The target was a cupin from Chloroflexota, possibly one domain of a larger protein.

Target sequence: MVKIIKSAELELRPGGTVRFEGEAHGSGASFFHVRDIAGTGAARHVHPYPETWLVLAGRVRFTVGGQDSEAGPGDIVVAPAAVPHQFVSLGPAVLEMVCIHPSPRIVQEDLASGE

The site combined short stretches of strand with several loops, including those around target Pro48 and Ala82, and the acidic C-terminal tail. The binder was a 126-residue nanobody, numbered here sequentially along its chain, as is the target.

Starting nanobody: QVQLQESGGGLVQAGGSLRLSCAASGNISRIVWMGWYRQAPGKERELVASIFRGRFINYADSVKGRFTISRDNAKNTVYLQMNSLKPEDTAVYYCAADEPSGSPRPGSLRDEPDYWGQGTQVTVSS

Predicted starting complex, target first:
């Protein structure tokens, strides 16, 4: 039987990032559908699995394992397992990207930022 | 509050091996992630191997199959076994470590582990 889940039910805040954790829905994968305005994003963190980002709109600046770069619509970024990473939306357009976790549960360790 | 001390660097011929050590001391019970970075002259520092929660491991593509990261919990030491060394592996190698954050926020866009060692030179001659 097909399941249809309305993304608005999974928004972390109205009109914002959607969190889909597959275990709750009979899926083997989890994701965030990021909707970040300029200057917002994710602080340094790490997973026991690789994370793949597909950028749909806007631009993102990121650090993965000490390498800084930028990505835009259509780009795919892979943050390997056990490699800390962080990102921020550059604006002016809202960053829209899907961050794919190959796990039915999101497993994340938030890390301390430098001073 | 955490000190990291690298050792084991030196001069080696291409095809040779070295084992780097990173001994951690101080209030180390909260360390959740450790990694080895390297920086060659004129290049950006790069993460070459990491270990998360003592068991999840990553290697940069340039070193896969040649380098092995491991941990000795009794000595609080992480090792980097480097085999089949190439001249392009010549760099200063740094050990780094992180603790969990209770209040994460977007900070610097730089990859800034909580703790760094002072580095050890590895030189691979042809």
């Amino acid at each position: 039987m097909v399941k249809i889940i309305k993304s608005a039910e999974l928004e972390l805040r109205p009109g914002g990032t959607v969190r889909f954790e597959g275990e709750a829905h009979g899926s083997g994968a989890s994701f965030f559908h990021v909707r970040d305005i300029a200057g917002t994003g994710a602080a340094r963190h790490v997973h026991p699995y690789p994370e793949t980002w597909l950028v749909l709109a806007g631009r993102v600046r990121f650090t993965v394992g000490g390498q800084d770069s930028e990505a835009g619509p259509g780009d795919i970024v892979v943050a390997p397992a056990a490699v800390p990473h962080q990102f921020v939306s550059l604006g002016p357009a809202v960053l829209e990207m899907v961050c794919i976790h190959p796990s039915p549960r999101i497993v994340q360790e938030d890390l301390a930022s430098g001073e | 509050q955490v000190q990291l001390q690298e050792s084991g660097g030196g001069l080696v011929q291409a095809g040779g091996s070295l084992r780097l050590s990173c001994a951690a001391s101080g209030n180390i019970s909260r360390i959740v992630w450790m990694g080895w970075y390297r920086q060659a002259p004129g290049k950006e520092r790069e993460l070459v191997a990491s270990i998360f929660r003592g068991r999840f491991i990553n290697y940069a593509d340039s070193v896969k199959g040649r380098f092995t990261i491991s941990r000795d919990n009794a000595k609080n030491t992480v090792y980097l076994q480097m085999n089949s060394l190439k001249p392009e592996d010549t760099a200063v190698y740094y050990c780094a470590a992180d603790e969990p954050s209770g209040s994460p926020r977007p900070g610097s866009l730089r990859d800034e582990p909580d703790y760094w060692g002072q580095g050890t030179q590895v030189t691979v001659s042809s």

All structures and effects on binding described here were computed by a prediction model, not measured in a laboratory.

## Trial 1: position 58

The change p.Asn58Tyr replaced a residue in the binder's CDR2 loop that rested against target Val83. Predicted binding was improved, and the variant became the reference, the best design so far and the basis for further changes.

Tyr58 kept that contact and added target Pro80 and Ala82, while binder Arg105 reached target Glu115. The aromatic ring probably covered this nonpolar patch better than a small polar amide could.

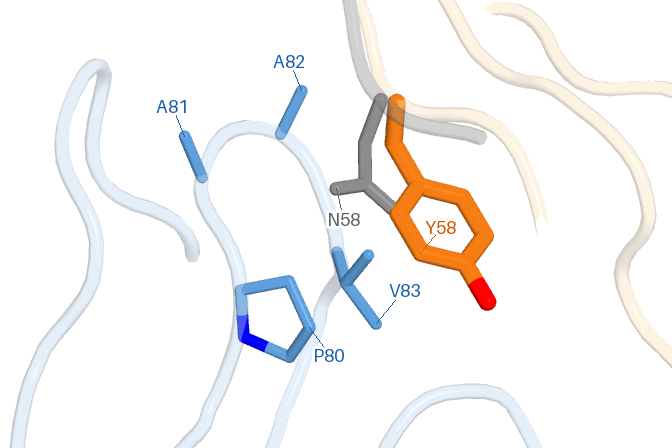
The p.Asn58Tyr change, with the old side chain gray, the new one orange, and target Pro80, Ala81, Ala82 and Val83 blue. In every panel, a dashed line is a polar contact in that particular model; the discussion ignores those that don't recur across predictions.

## Trial 2: positions 52 and 101

In p.Phe52Leu/p.Ser101Ala, the outgoing CDR2 phenylalanine touched target Val46, His47, Pro48, Ala82 and Glu109. The CDR3 serine lay along target Asp110 to Ala112, hydrogen bonding to the backbone at both ends. Predicted affinity stood above that of the reference, and both changes were carried forward.

Leu52 retained target Val46, Pro48 and Ala82. Ala101 kept the backbone bond to target Asp110 but lost Ala112, and other CDR3 contacts also lapsed. Leucine may have fitted the nonpolar surface more comfortably, but the contacts did not explain the gain, and neither change was tested alone.

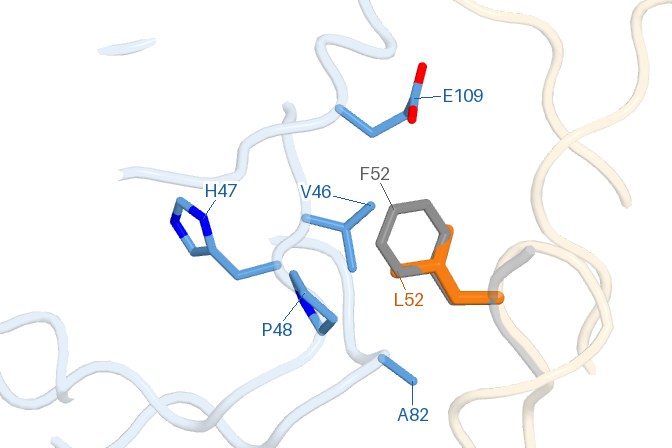
The p.Phe52Leu change beside target Val46, His47, Pro48, Ala82 and Glu109.

## Trial 3: positions 57 and 98

The pair p.Ile57Tyr/p.Asp98Asn altered a CDR2 isoleucine that grazed target Ala82 and a CDR3 aspartate that formed a salt bridge with target Arg44 and touched Leu111. The predicted consequence was much worse binding, so the reference stood.

Tyr57 remained peripheral. Asn98 still touched target Leu111 but offered Arg44 only a hydrogen bond. Losing the charge pairing was the likelier cause, although the trial did not isolate it.

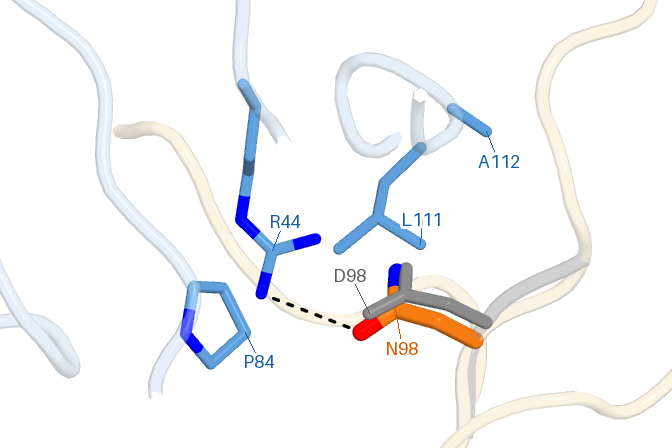
The p.Asp98Asn change with target Arg44, Pro84, Leu111 and Ala112.

## Trial 4: position 50

The change p.Ser50Glu replaced a CDR2 serine that hydrogen bonded to the backbone of target Ala82. Modelled binding was severely impaired, and serine was retained.

The variant could not be placed reliably on the target. Glutamate is longer and charged, and probably could neither fit nor replace the hydroxyl as a hydrogen bond donor.

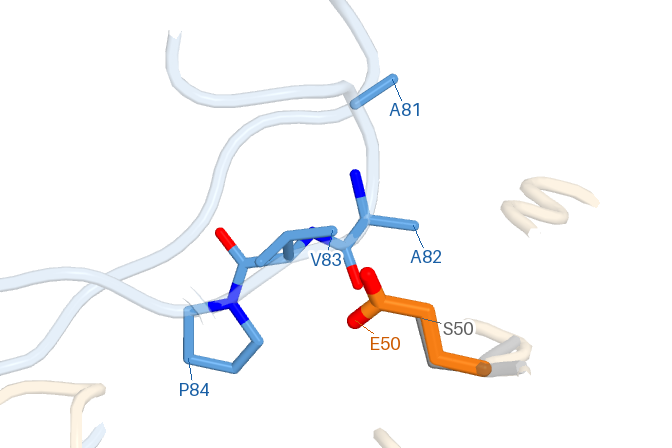
The p.Ser50Glu variant laid onto the reference pose, near target Ala81 to Pro84.

## Trial 5: position 107

The change p.Gly107Tyr put a large side chain at a CDR3 position that had no consistent target contact. Computed affinity rose above that of the reference, which this variant replaced.

Tyr107 lay against target Gly41, Phe87 and Val88 and made a backbone hydrogen bond with Gly41. The backbones of binder Arg105 and Ser108 also gained bonds to target Ala43 and Gln86, respectively. The ring plausibly anchored the loop on these strands, while removing glycine may have reduced its flexibility.

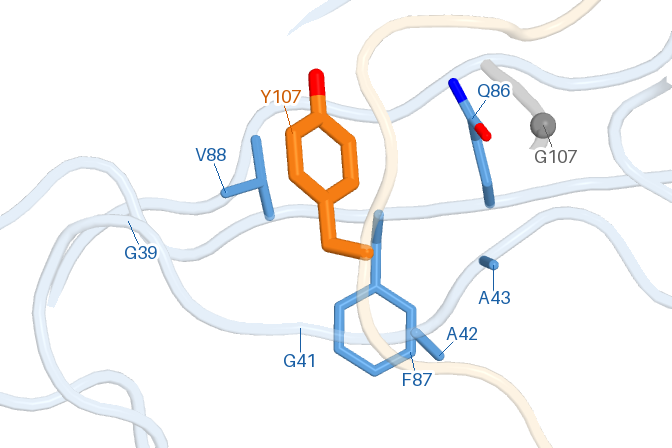
The p.Gly107Tyr change near target Gly41, Ala43, Gln86, Phe87 and Val88, with the old binder laid onto the new pose.

## Trial 6: position 114

With p.Asp114Gln, a CDR3 residue touching target Ala112 lost its charge. In the prediction, binding held about steady, and the change was not adopted.

Gln114 kept the same contact, suggesting that it needed no charge. Binder Leu52 gained target Glu109, while binder Tyr107 lost its bond to target Gly41.

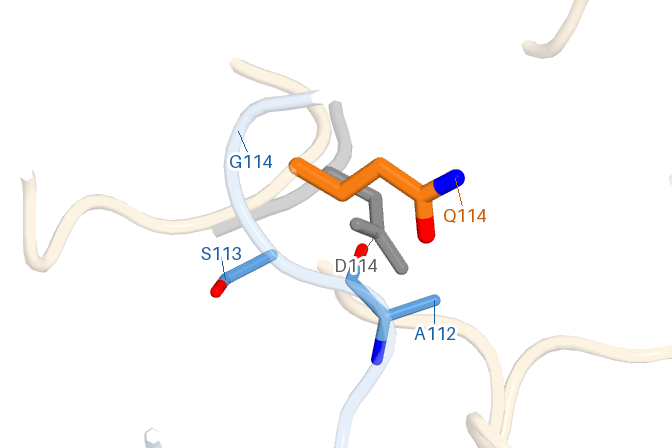
The p.Asp114Gln change beside target Ala112, Ser113 and Gly114.

## Trial 7: positions 56 and 110

Before p.Phe56Tyr/p.Arg110Asp, the CDR2 phenylalanine leaned on target Pro48, and the CDR3 arginine only brushed target Gln86, Gly114 and Glu115. Predicted binding was preserved, leaving the reference unchanged.

Tyr56 still met target Pro48, and binder Asp110 had no lasting partner. Elsewhere, CDR3 gained target Ala42 and lost Thr63. Either ring apparently suited the proline, and the arginine seemed to contribute little.

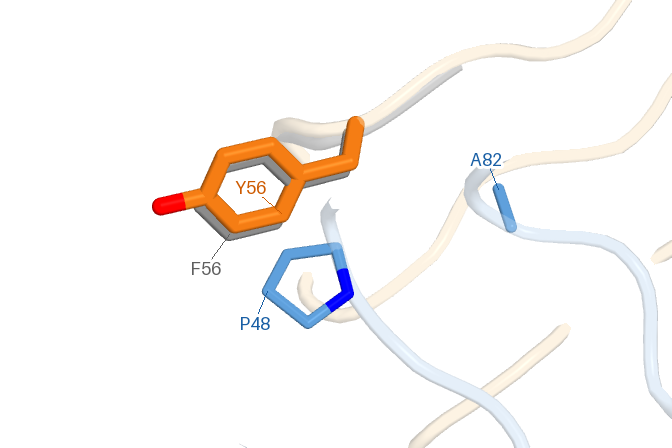
The p.Phe56Tyr change with target Pro48 and Ala82.

## Trial 8: position 100

The change p.Pro100Ala removed a CDR3 proline that skimmed target Glu109, Asp110 and Ala112. Expected affinity stood about level with that of the reference, which was kept.

Ala100 made the same faint contacts, and binder Leu52 picked up target Glu109. Proline's rigidity appeared unnecessary here.

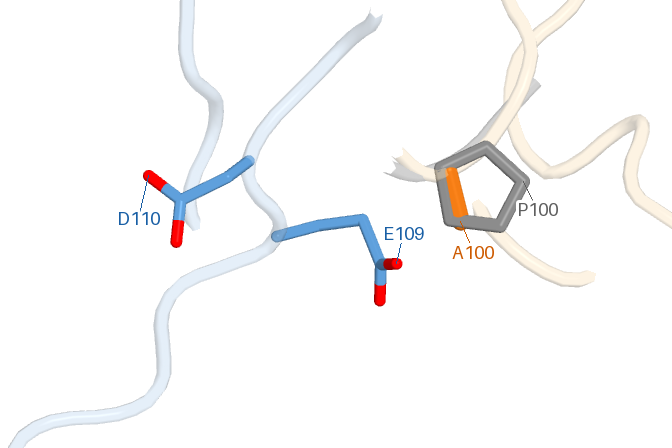
The p.Pro100Ala change near target Glu109 and Asp110.

## Trial 9: position 52

The change p.Leu52Ala shortened a side chain that, in the current reference, touched target Val46, His47, Pro48 and Ala82. The computed consequence was far weaker binding, and leucine stayed.

No dependable pose emerged. Alanine was probably too short to span a nonpolar surface that both leucine and phenylalanine had covered.

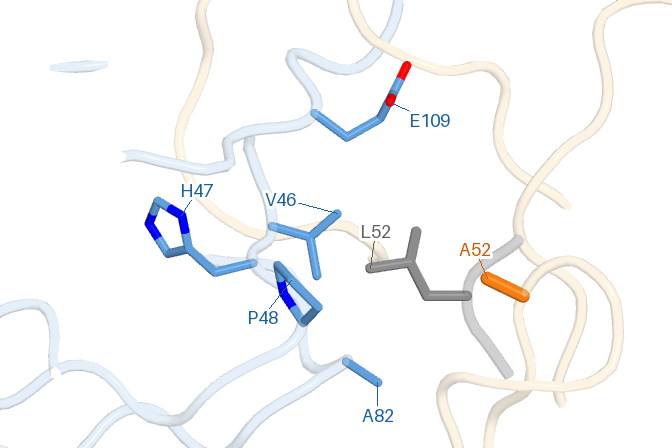
The p.Leu52Ala variant laid onto the reference pose, beside target Val46, His47, Pro48 and Ala82.

## Trial 10: positions 102 and 106

The pair p.Gly102Ala/p.Pro106Trp altered two lightly engaged CDR3 residues, the glycine near target Asp110 and the proline near target Gly41 to Ala43. Predicted binding was impaired, and neither change was kept.

Ala102 made no steady contact, while Trp106 formed a backbone bond with target Ala42. Binder Tyr107 gained target Thr40 but lost Phe87 and its bond to Gly41. Either change might have reshaped the loop and unsettled that tyrosine.

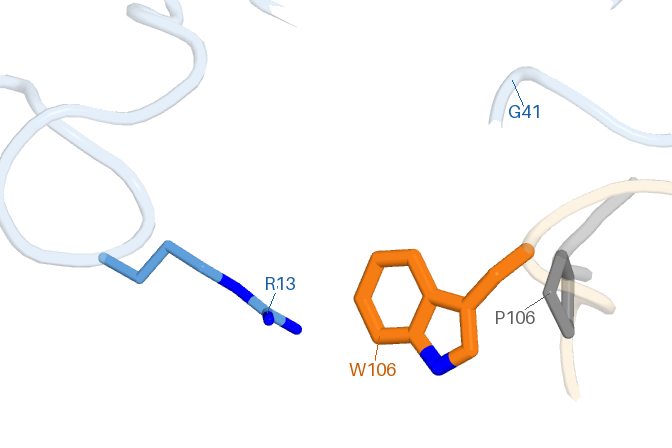
The p.Pro106Trp change with target Arg13 and Gly41.

## Trial 11: position 57

The change p.Ile57Thr put a smaller, polar residue where isoleucine grazed target Ala82. Modelled affinity stood roughly level with that of the reference, so isoleucine remained.

Thr57 only skirted target Ala81 and Ala82, although CDR3 contacts with target Ala112 shifted and a bond to Gln86 disappeared. Isoleucine's nonpolar bulk seemed dispensable at this edge.

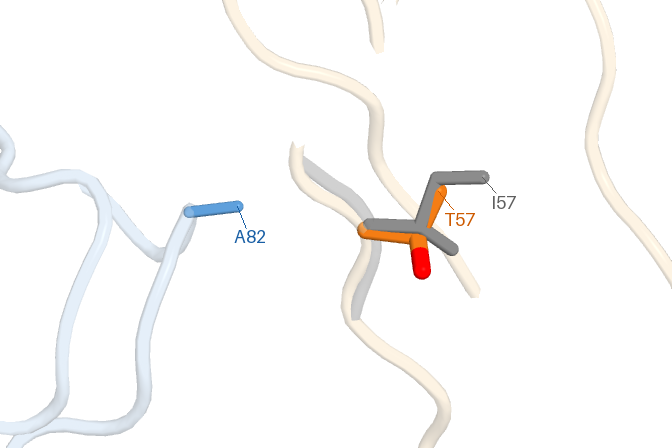
The p.Ile57Thr change beside target Ala82.

## Trial 12: position 110

In p.Arg110Leu, a nonpolar residue replaced the binder arginine lying loosely by target Gln86, Gly114 and Glu115. Binding was predicted to hold, and the reference stayed.

Leu110 scarcely reached target Ser113, again suggesting that the positive charge added little.

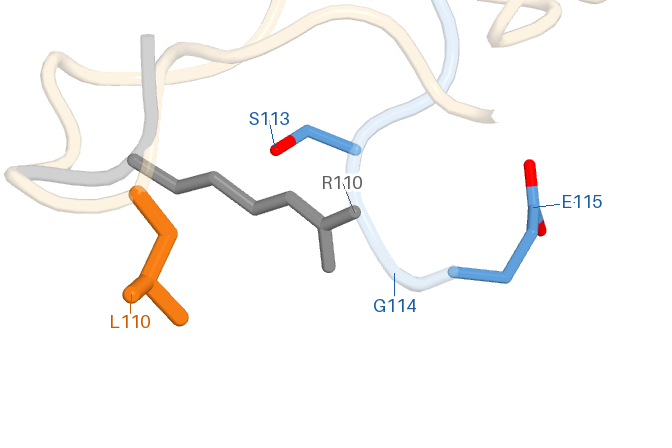
The p.Arg110Leu change near target Ser113, Gly114 and Glu115.

## Trial 13: position 114

The change p.Asp114Glu lengthened the acidic side chain resting on target Ala112. Computed binding was preserved, and the change was set aside.

Glu114 additionally reached target Ser113, while binder Asp111 traded target Thr63 for Arg44. Extra contact with a probably mobile tail seemed to bring little benefit.

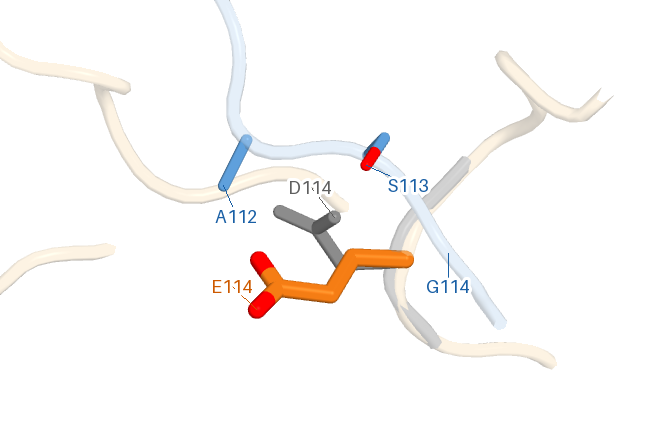
The p.Asp114Glu change with target Ala112, Ser113 and Gly114.

## Trial 14: position 50

With p.Ser50Arg, a long, positive side chain replaced the serine bonded to the backbone of target Ala82. Predicted affinity fell far below that of the reference, which was retained.

The model found no convincing arrangement of the complex. Since glutamate had fared similarly, limited room or the cost of burying either charge was a likely explanation.

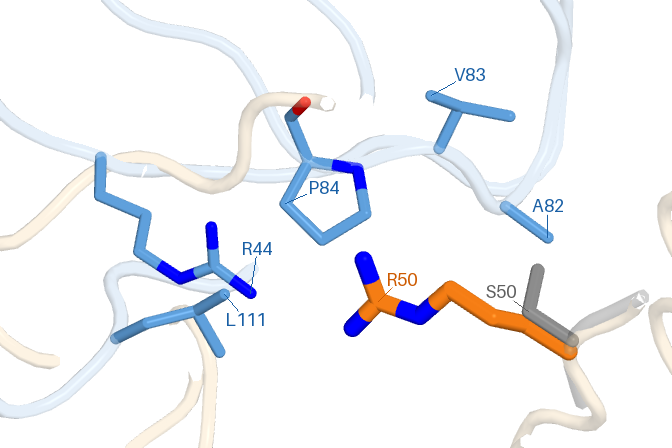
The p.Ser50Arg variant laid onto the reference pose, among target Arg44, Ala82, Val83, Pro84 and Leu111.

## Trial 15: position 103

The change p.Ser103Arg added a positive charge where a CDR3 serine lightly touched target Asp110. The modelled consequence was that binding held, and the reference was unchanged.

Arg103 merely brushed target Asp110 and Glu115. It formed no salt bridge despite the nearby acids, perhaps because it remained surrounded by water.

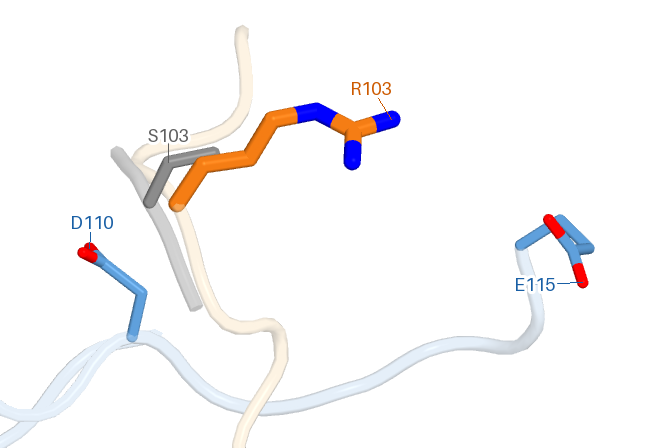
The p.Ser103Arg change near target Asp110 and Glu115.

## Trial 16: position 58

The change p.Tyr58Arg replaced the ring covering target Pro80, Ala82 and Val83. Predicted binding was greatly impaired, so tyrosine was kept.

The pose was too uncertain to assign contacts. This nonpolar patch had accommodated asparagine and favored tyrosine, but probably could not accept a long, charged side chain.

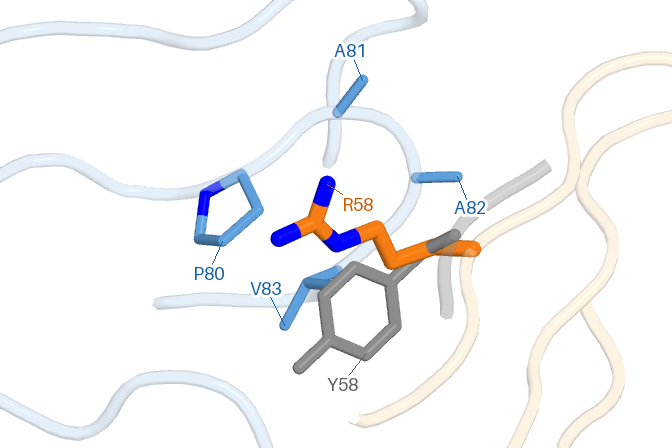
The p.Tyr58Arg change beside target Pro80 to Val83.

## Trial 17: positions 105 and 110

The pair p.Arg105Glu/p.Arg110Tyr replaced two CDR3 arginines. Arg105 shared a backbone bond with target Ala43 and hydrogen bonded to Ser113, whereas Arg110 hardly touched target Gln86, Gly114 and Glu115. Expected affinity stood far below that of the reference, and both changes were discarded.

Glu105 lost steady contact, and Tyr110 only grazed target Gln86. Binder Leu109 gained a bond to that glutamine, but CDR3 lost backbone bonds to target Gly41 and Ala112. Repulsion between Glu105 and the acidic tail may have displaced the loop. The earlier tolerance at binder position 110 supported this reading without excluding a role for the tyrosine.

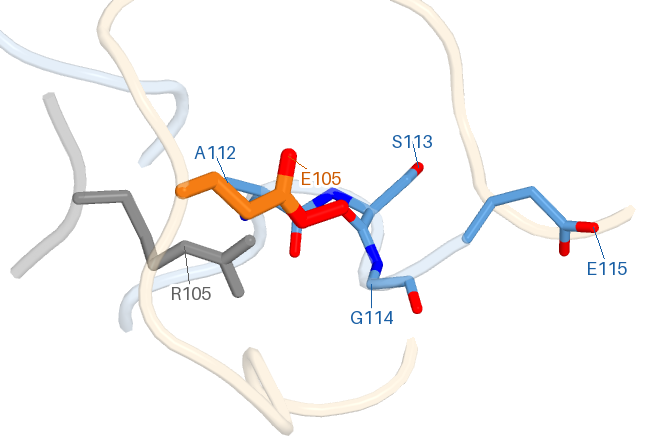
The p.Arg105Glu change near target Ala112 to Glu115, with the old binder laid onto the new pose.

## The resulting design

The best design carried p.Phe52Leu/p.Asn58Tyr/p.Ser101Ala/p.Gly107Tyr. Its predicted binding was far better than that of the starting nanobody, and its interface was modelled with confidence.

Final nanobody: QVQLQESGGGLVQAGGSLRLSCAASGNISRIVWMGWYRQAPGKERELVASILRGRFIYYADSVKGRFTISRDNAKNTVYLQMNSLKPEDTAVYYCAADEPAGSPRPYSLRDEPDYWGQGTQVTVSS

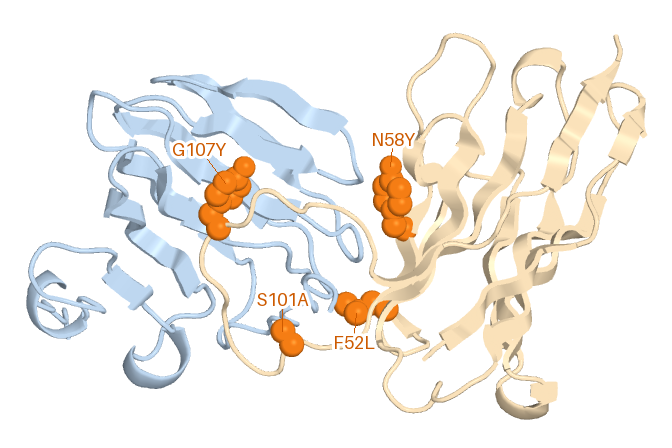
The whole complex, with the target pale blue, the binder pale orange, and side chains differing from the start as orange spheres.

In CDR2, the predictions favored nonpolar coverage of the target's loops: tyrosine at binder position 58 over target Pro80, Ala82 and Val83, leucine at 52 against target Val46 and Pro48, and either aromatic residue tested at 56. Beside these, they favored a small hydrogen bond donor, serine, at 50.

In CDR3, they favored tyrosine at 107 against target Gly41, Phe87 and Val88. Paired changes gave less direct support for aspartate at 98 facing target Arg44, alanine at 101 and arginine at 105. Binder positions 57, 100, 103, 110 and 114 accepted some substitutions without gain. The predictions argued against long, charged residues at 50, arginine at 58 and alanine at 52, and more tentatively against neutralizing 98, reversing the charge at 105, or replacing the loop's Gly102 and Pro106 together.